# Fitting a nanobody to a DUF6869 domain

A tyrosine on a helix stands out at this site on a DUF6869 domain-containing protein, with a proline and a lysine close by and acidic residues in the flanking loops. The binder is a nanobody of 112 residues. Every structure and binding effect described here is predicted by computation, and none is measured.

Target sequence: MENNSYKIKTDELSKEWIEAYTNEESNDVDLHWAIEYVIELAYKSNYDELWKFIKHTYQQDILQKIISILAAGPMEDLLLKAGEQYIDDIKELARKYPKFNYLLGGVWQNYISADVWMRVLKARNEAW

Starting nanobody: EVQLVESGGGLVQAGGSLRLSCVASGITVSDRVMAWYRQPPGNERDWVATIDERGTSYADSVKGRFTVSRDNAKNTLYLQMNSLEPEDTATYYCWDGEKNIWGQGTLVTVSS

Backbone model:
């Protein structure tokens, strides 16, 4: 039997996720619920919710280290697991919004397909 | 309240130089992601250069001619533009990536 679908509001998830990484100097950064929740979105193929989370979170007033984590974690996960589905939207955001373009600079290829990766490279201004 | 104010634009002959300034208030320019963009007449904004904690990066069209830097004491971001060409004609904008704010822009016109 499938469990109940319980959805966290994207703005609440984003706020808690950002706070978890902003306070990483605290004694217990492991297993913060928001971090685990976002990891599980990719693991459980909830890509639409993951994409909404990414789109909300990159717009927030966040430090470069948090932008780095967003790029290397959730953004790479989306591109790896569902890149073909989202790459056209990703390219459009990167063209329109400098902050999203900067976010893509922190993405590494890893196992992202060659076609998706080449489109990422063409869309972003820089790698960092 | 956060403000970015660009200055230093003007009319210059091809081959000339200009230095643009972006004075910040409400934020400190040090240790932040900041960038220069430009909007040629009738076109979209194009990325020019970024400065962040790893260093600087430049669009291919300006590499070797433009240099971005910052002066923390004056809370100012600079764009030194050398060997200017007519295709460099644009309104130049300063951008802060953390707050996602823009200045009002400063017009650079390069005549042949």

Numbering runs sequentially along each chain and follows no antibody scheme.

That tyrosine is the target's Tyr102, which meets the binder's Val33 in CDR1 and Asp52 in CDR2. The binder's Thr50, Arg54 and Ser57, also in CDR2, gather around the target's Glu126, while CDR3 faces the target's Asp61, Pro98 and Lys99. Both chains have a Lys99, so take care to keep them apart. Each trial alters the working design, meaning the best so far, and is compared with it.

## The charged residues of CDR2 and CDR3

Should D52F with E98D and K99W be considered a gain-of-binding variant? No, it is predicted to lose binding heavily. It gives up the binder's Asp52, which hydrogen-bonds to the target's Tyr102, and the binder's Lys99, which forms a salt bridge with the target's Asp61. No reliable complex emerges, and this trial cannot divide the blame among the replacements.

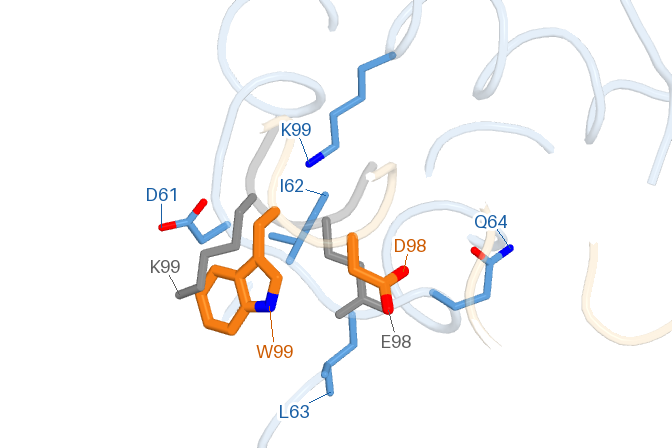
E98D and K99W near the target's Asp61 and Lys99, with old side chains gray, new ones orange and target residues blue. The close-ups each come from a single predicted structure, whose polar contacts are dashed; some don't hold up in repeat predictions, and the text doesn't count them.

Would the E53D, R54I and E98R variant be a stronger or a weaker candidate for binding the target? Weaker, the prediction suggests. The binder's Ile54 still rests against the target's Trp128, but lacks arginine's salt bridge to Glu126 and hydrogen bond to the Ala127 backbone. Those losses may outweigh a new salt bridge from the binder's Arg98 to the target's Asp61. Binder position 53 only grazes the target either way.

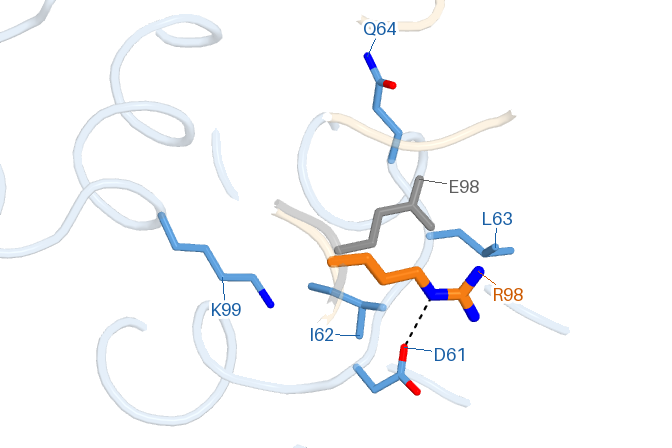
E98R beside the target's Asp61, Leu63 and Lys99.

Does E98D alone disrupt the binder's association with the target? Yes, predicted association is severely disrupted, leaving no dependable pose. The binder's Glu98 bonds to the target's Lys99 through its own backbone, which the shorter aspartate also has, so the contacts do not explain this result.

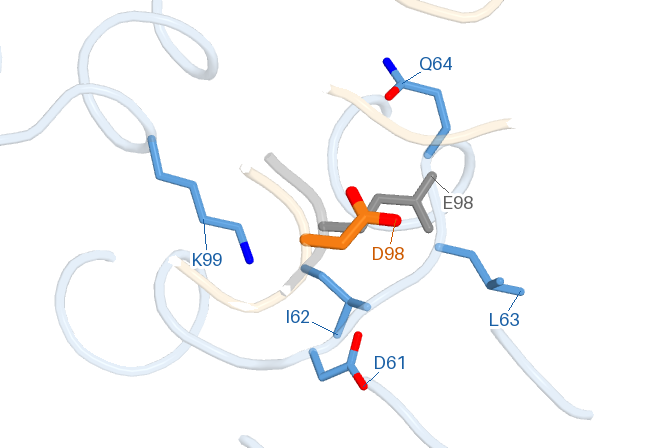
E98D with the target's Asp61 to Gln64 and Lys99.

Is D52F alone a gain-of-binding replacement? No, the computed loss is large, and the binder cannot be placed with confidence. Phenylalanine is bulkier than the binder's Asp52 and cannot reproduce its hydrogen bond to the target's Tyr102. That apparently matters more than removing a negative charge from beside the target's Glu126.

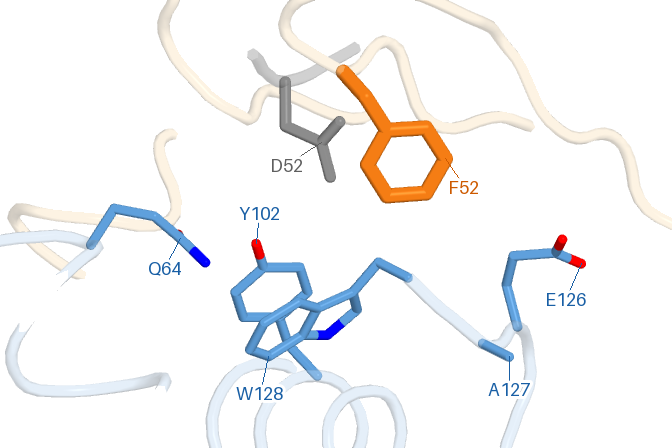
D52F among the target's Gln64, Tyr102, Glu126 and Trp128.

Would R54I, E98Y and K99R together make a stronger or a weaker candidate? Far weaker, by prediction. Binder position 99 stays positive, but position 54 loses the charge that pairs with the target's Glu126, and position 98 takes on a ring. Without a trustworthy pose, the cause remains open.

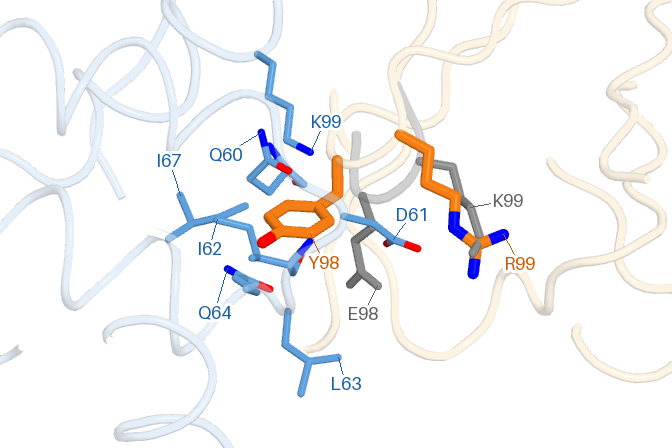
E98Y and K99R laid onto the earlier design's pose, near the target's Asp61 and Lys99.

## Facing the target's Tyr102 and Glu126

Does combining V33F, R54S and G97R disrupt association? Yes, modelled association suffers badly, and no clear arrangement is found. The binder's small Val33, lying against the target's Gln64 and Tyr102, and its Gly97 in CDR3 both grow considerably. Crowding is one possible cause, and losing the binder's Arg54 salt bridge is another.

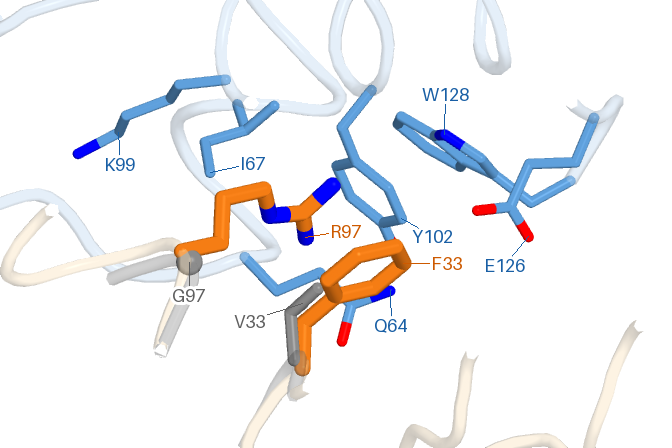
G97R and V33F laid onto the earlier design's pose, near the target's Gln64, Lys99 and Tyr102.

Should G97Y be considered a gain-of-binding variant? Yes, it is predicted to gain binding. The binder's Gly97 offers only a backbone hydrogen bond to the target's Lys99. Tyrosine keeps that bond and lays its ring against the target's Ile67, Lys99 and Tyr102, probably covering nonpolar surface that glycine leaves bare. Even lysine can be a packing partner, since its charge sits at the end of a hydrocarbon chain. The binder's framework Tyr37 also gains a hydrogen bond to the target's Asn125, and G97Y enters the working design.

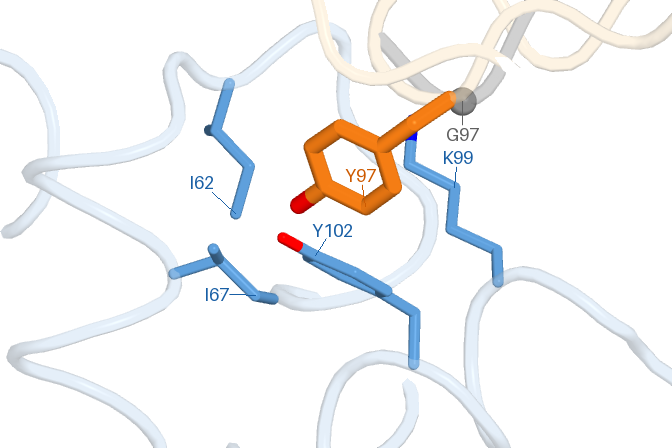
G97Y with the target's Ile62, Ile67, Lys99 and Tyr102.

Would the T50G, D52K and E98N variant be a stronger or a weaker candidate? Weaker, as modelled. The binder's Lys52 pairs with the target's Glu126 and touches Trp128, while the binder's Asn98 bonds to the backbone of the target's Ile62. However, the hydrogen bonds made by the binder's Thr50 and Asp52 both vanish, and the new contacts seem not to compensate.

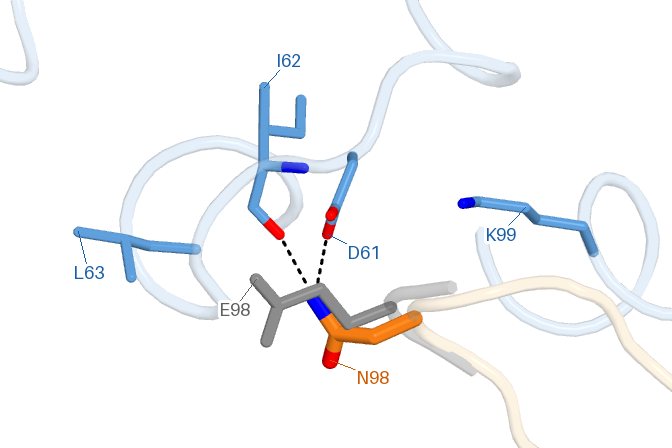
E98N beside the target's Asp61, Ile62, Leu63 and Lys99.

Do V33M, T50L and S57R disrupt association? Yes, the predicted disruption is severe, with no credible pose. The binder's Thr50 and Ser57 each offer a small hydroxyl-bearing side chain to the target's Glu126. Replacing both with larger residues, while lengthening binder position 33 beside the target's Tyr102, may spoil a close polar fit.

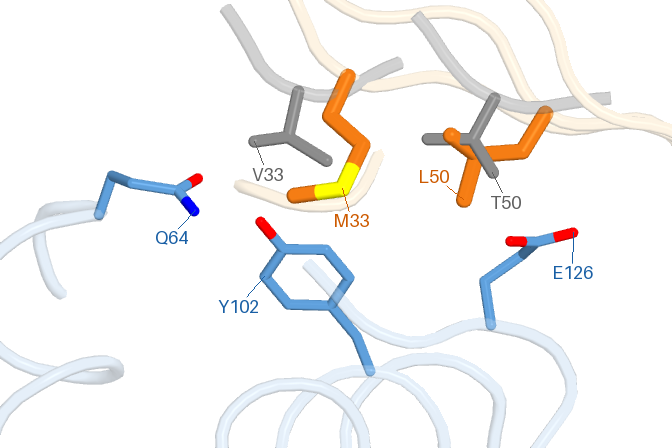
V33M and T50L near the target's Gln64, Tyr102 and Glu126.

Do D52Y, Y97F and N100F amount to a gain of binding? No, a large loss is expected. The binder's Asn100, a CDR3 residue resting on the target's Lys99, becomes aromatic, and its Tyr97 sheds a hydroxyl. The complex is too uncertain to read, though a ring at binder position 52 recalls the damage from D52F alone.

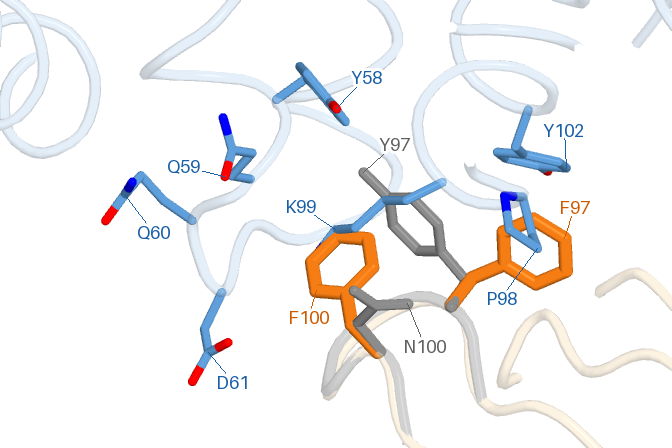
Y97F and N100F laid onto the earlier design's pose, near the target's Asp61, Pro98, Lys99 and Tyr102.

Would T50I, D52W and Y97L give a stronger or a weaker candidate? Much weaker, the computation suggests. The binder's Leu97 retains tyrosine's contacts, and its Glu98 gains some, so suspicion falls on CDR2. There the binder's Ile50 leans on the target's Tyr102 instead of bonding to Glu126, and the binder's Trp52 hardly reaches the target. Framework contacts with the target's Asn125 and Glu126 are lost too.

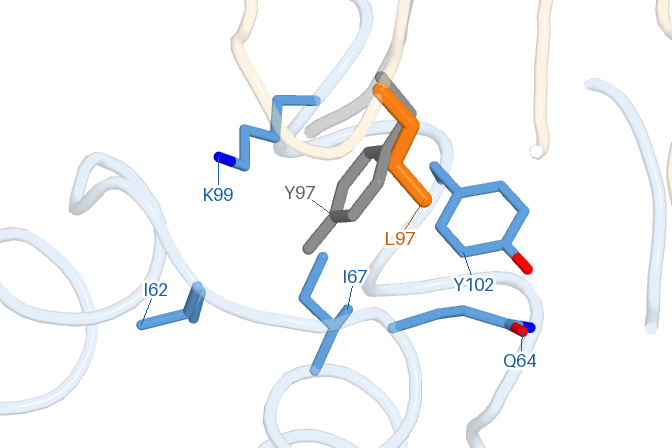
Y97L among the target's Ile67, Lys99 and Tyr102.

Does the set D52I, W95P and E98R disrupt association? Yes, drastically in the prediction, which yields no convincing complex. The binder's Trp95 in CDR3 covers the target's Pro98 and Lys99. Proline removes that broad ring and constrains the backbone, while isoleucine cannot hydrogen-bond as the binder's Asp52 does. Either could contribute.

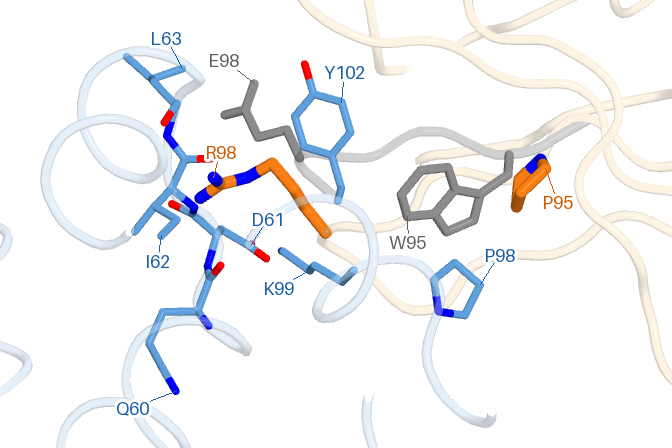
E98R and W95P laid onto the earlier design's pose, near the target's Asp61, Pro98 and Lys99.

Should T50K be considered a gain-of-binding variant? No, predicted binding falls sharply. The binder's Lys50 forms a salt bridge with the target's Glu126 in place of threonine's hydrogen bond, but the binder's Asp52 loses its bond to the target's Tyr102. The long side chain may unsettle its neighbours, so matching charges is not enough here.

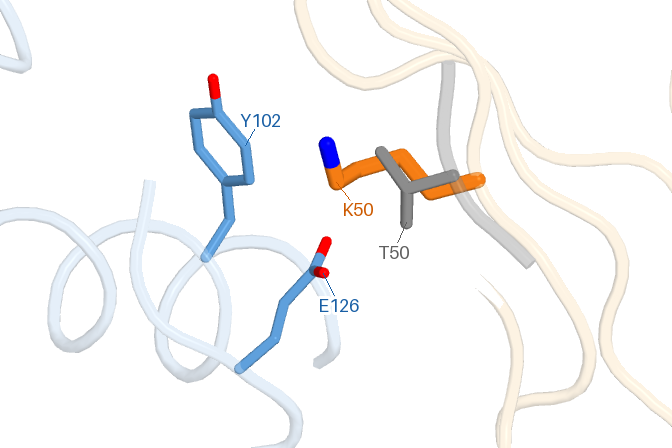
T50K with the target's Tyr102 and Glu126.

## Along the target's Asp61 to Ile67

Would the V33I variant be a stronger or a weaker candidate? Neither; it is predicted to be about equivalent. In the working design, the binder's Val33 now touches only the target's Tyr102. Isoleucine, one carbon larger, also reaches the target's Gln64, but with no evident benefit, so valine stays.

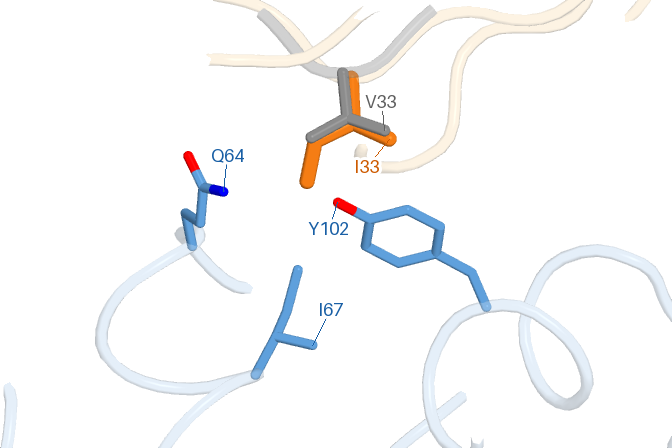
V33I beside the target's Gln64, Ile67 and Tyr102.

Does V33I with T50D and Y97F disrupt association? Yes, computed association is greatly impaired. The binder's Phe97 keeps the ring's contacts and adds the target's Ile62, and V33I alone is neutral. That leaves T50D the likeliest cause: it loses the hydrogen bond to the target's Glu126 and brings another negative charge toward it.

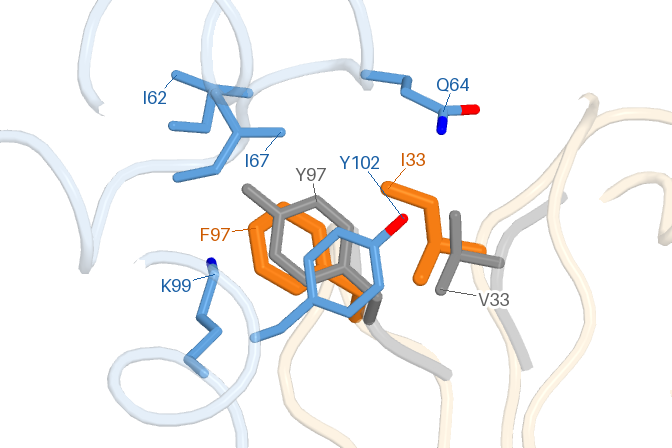
Y97F and V33I with the target's Ile62, Gln64, Ile67 and Tyr102.

Should Y97F with E98R and K99E count as a gain-of-binding variant? Yes, it gains binding in the prediction. The binder's Phe97 makes the same contacts as tyrosine, suggesting that the hydroxyl is dispensable. The binder's Arg98 keeps the backbone bond, lies against the target's Asp61 and Leu63, and takes over the salt bridge to Asp61. This plausibly outweighs placing the binder's Glu99 near that same acid. All three replacements join the working design.

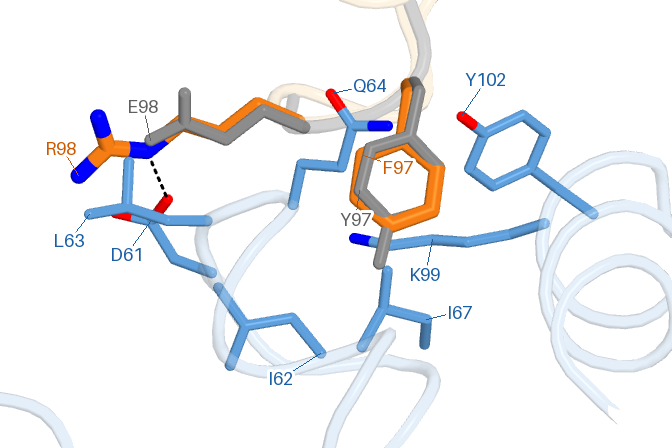
Y97F and E98R near the target's Asp61, Leu63, Lys99 and Tyr102.

Would F97V make a stronger or a weaker candidate? Far weaker, as modelled. The binder's Val97 touches only the target's Tyr102, losing Ile67 and Lys99 along with the backbone hydrogen bond. The binder's Val33 and Asp52 also lose their respective contacts with the target's Gln64 and Tyr102, so a larger side chain at 97 may help seat the other loops.

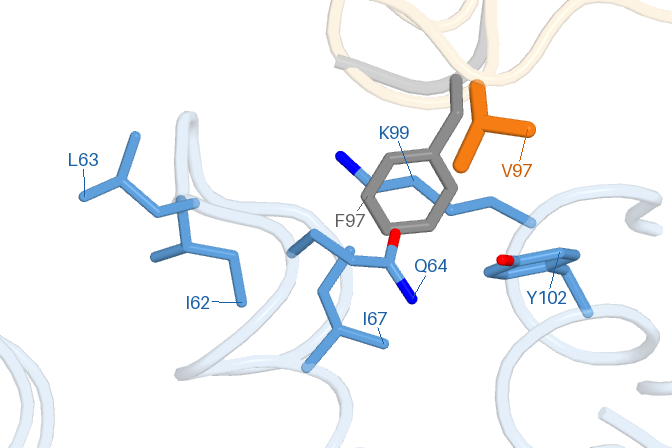
F97V among the target's Gln64, Ile67, Lys99 and Tyr102.

Do S30E, V33I and E99K disrupt association? No, association is predicted to improve. Restoring the binder's Lys99 turns a like-charge encounter with the target's Asp61 into a salt bridge, the most plausible benefit, though it is not tested alone. In CDR1, Glu30, like serine, makes no lasting contact, and Ile33 keeps valine's partners. The binder's Glu53 gains a backbone bond to the target's Gln64, and the binder's Arg98 reaches the target's Ile62, while the framework Tyr37 loses its hydrogen bond. The working design takes all three replacements.

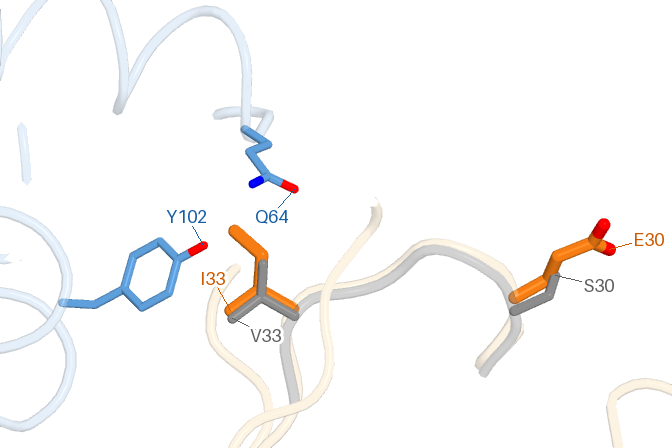
V33I and S30E with the target's Gln64 and Tyr102.

Is T50V with S57Y and F97W a gain-of-binding variant? No, it is expected to lose a great deal of binding. The binder's Trp97 adds packing against the target's Ile62 and a bond to the target's Lys99 backbone. Yet the binder's Val50 and Tyr57 offer only packing where threonine and serine hydrogen-bond to the target's Glu126, which may be the greater cost. The binder's Glu53 also loses its backbone bond.

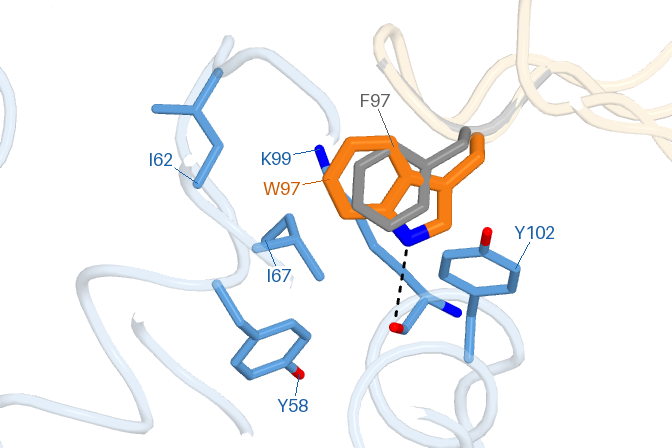
F97W among the target's Ile62, Ile67, Lys99 and Tyr102.

## The whole interface

The best design carries S30E, V33I, G97F and E98R relative to the start. It is predicted to bind far better, with a confidently modelled interface.

Final nanobody: EVQLVESGGGLVQAGGSLRLSCVASGITVEDRIMAWYRQPPGNERDWVATIDERGTSYADSVKGRFTVSRDNAKNTLYLQMNSLEPEDTATYYCWDFRKNIWGQGTLVTVSS

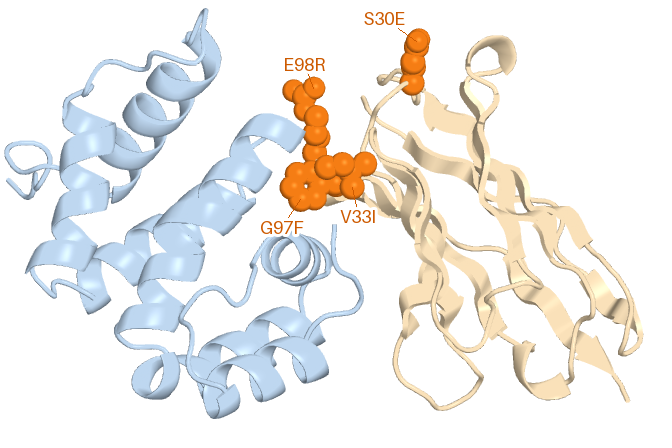
The final complex, with the target pale blue, the binder pale orange and the side chains that differ from the start as orange spheres.

In CDR3, the predictions favor phenylalanine or tyrosine at binder position 97, spanning the target's Ile67, Lys99 and Tyr102. Glycine and valine do less well, while leucine, tryptophan and arginine appear only in losing combinations. Toward the target's Asp61 they favor positive charge, supplied by the binder's Arg98 and Lys99, and they disfavor aspartate at 98.

In CDR2, they favor small polar side chains: the binder's Thr50 and Ser57 for the target's Glu126, and the binder's Asp52 for the target's Tyr102. Every trial that alters these fares worse, although Ser57 is never changed alone. Avoid adding bulk or stripping hydrogen bonds here, even to gain a salt bridge. The case for the binder's Arg54 is less certain, since it is replaced only in combinations and is not among the final contacts.

Elsewhere, valine or isoleucine suits binder position 33. The favored design also keeps the binder's Tyr37, Trp95 and Trp102 against the target's Pro98, its Trp47 against the target's Asn125 and Glu126, and its Glu44 paired with the target's Arg95, though no trial isolates their contributions.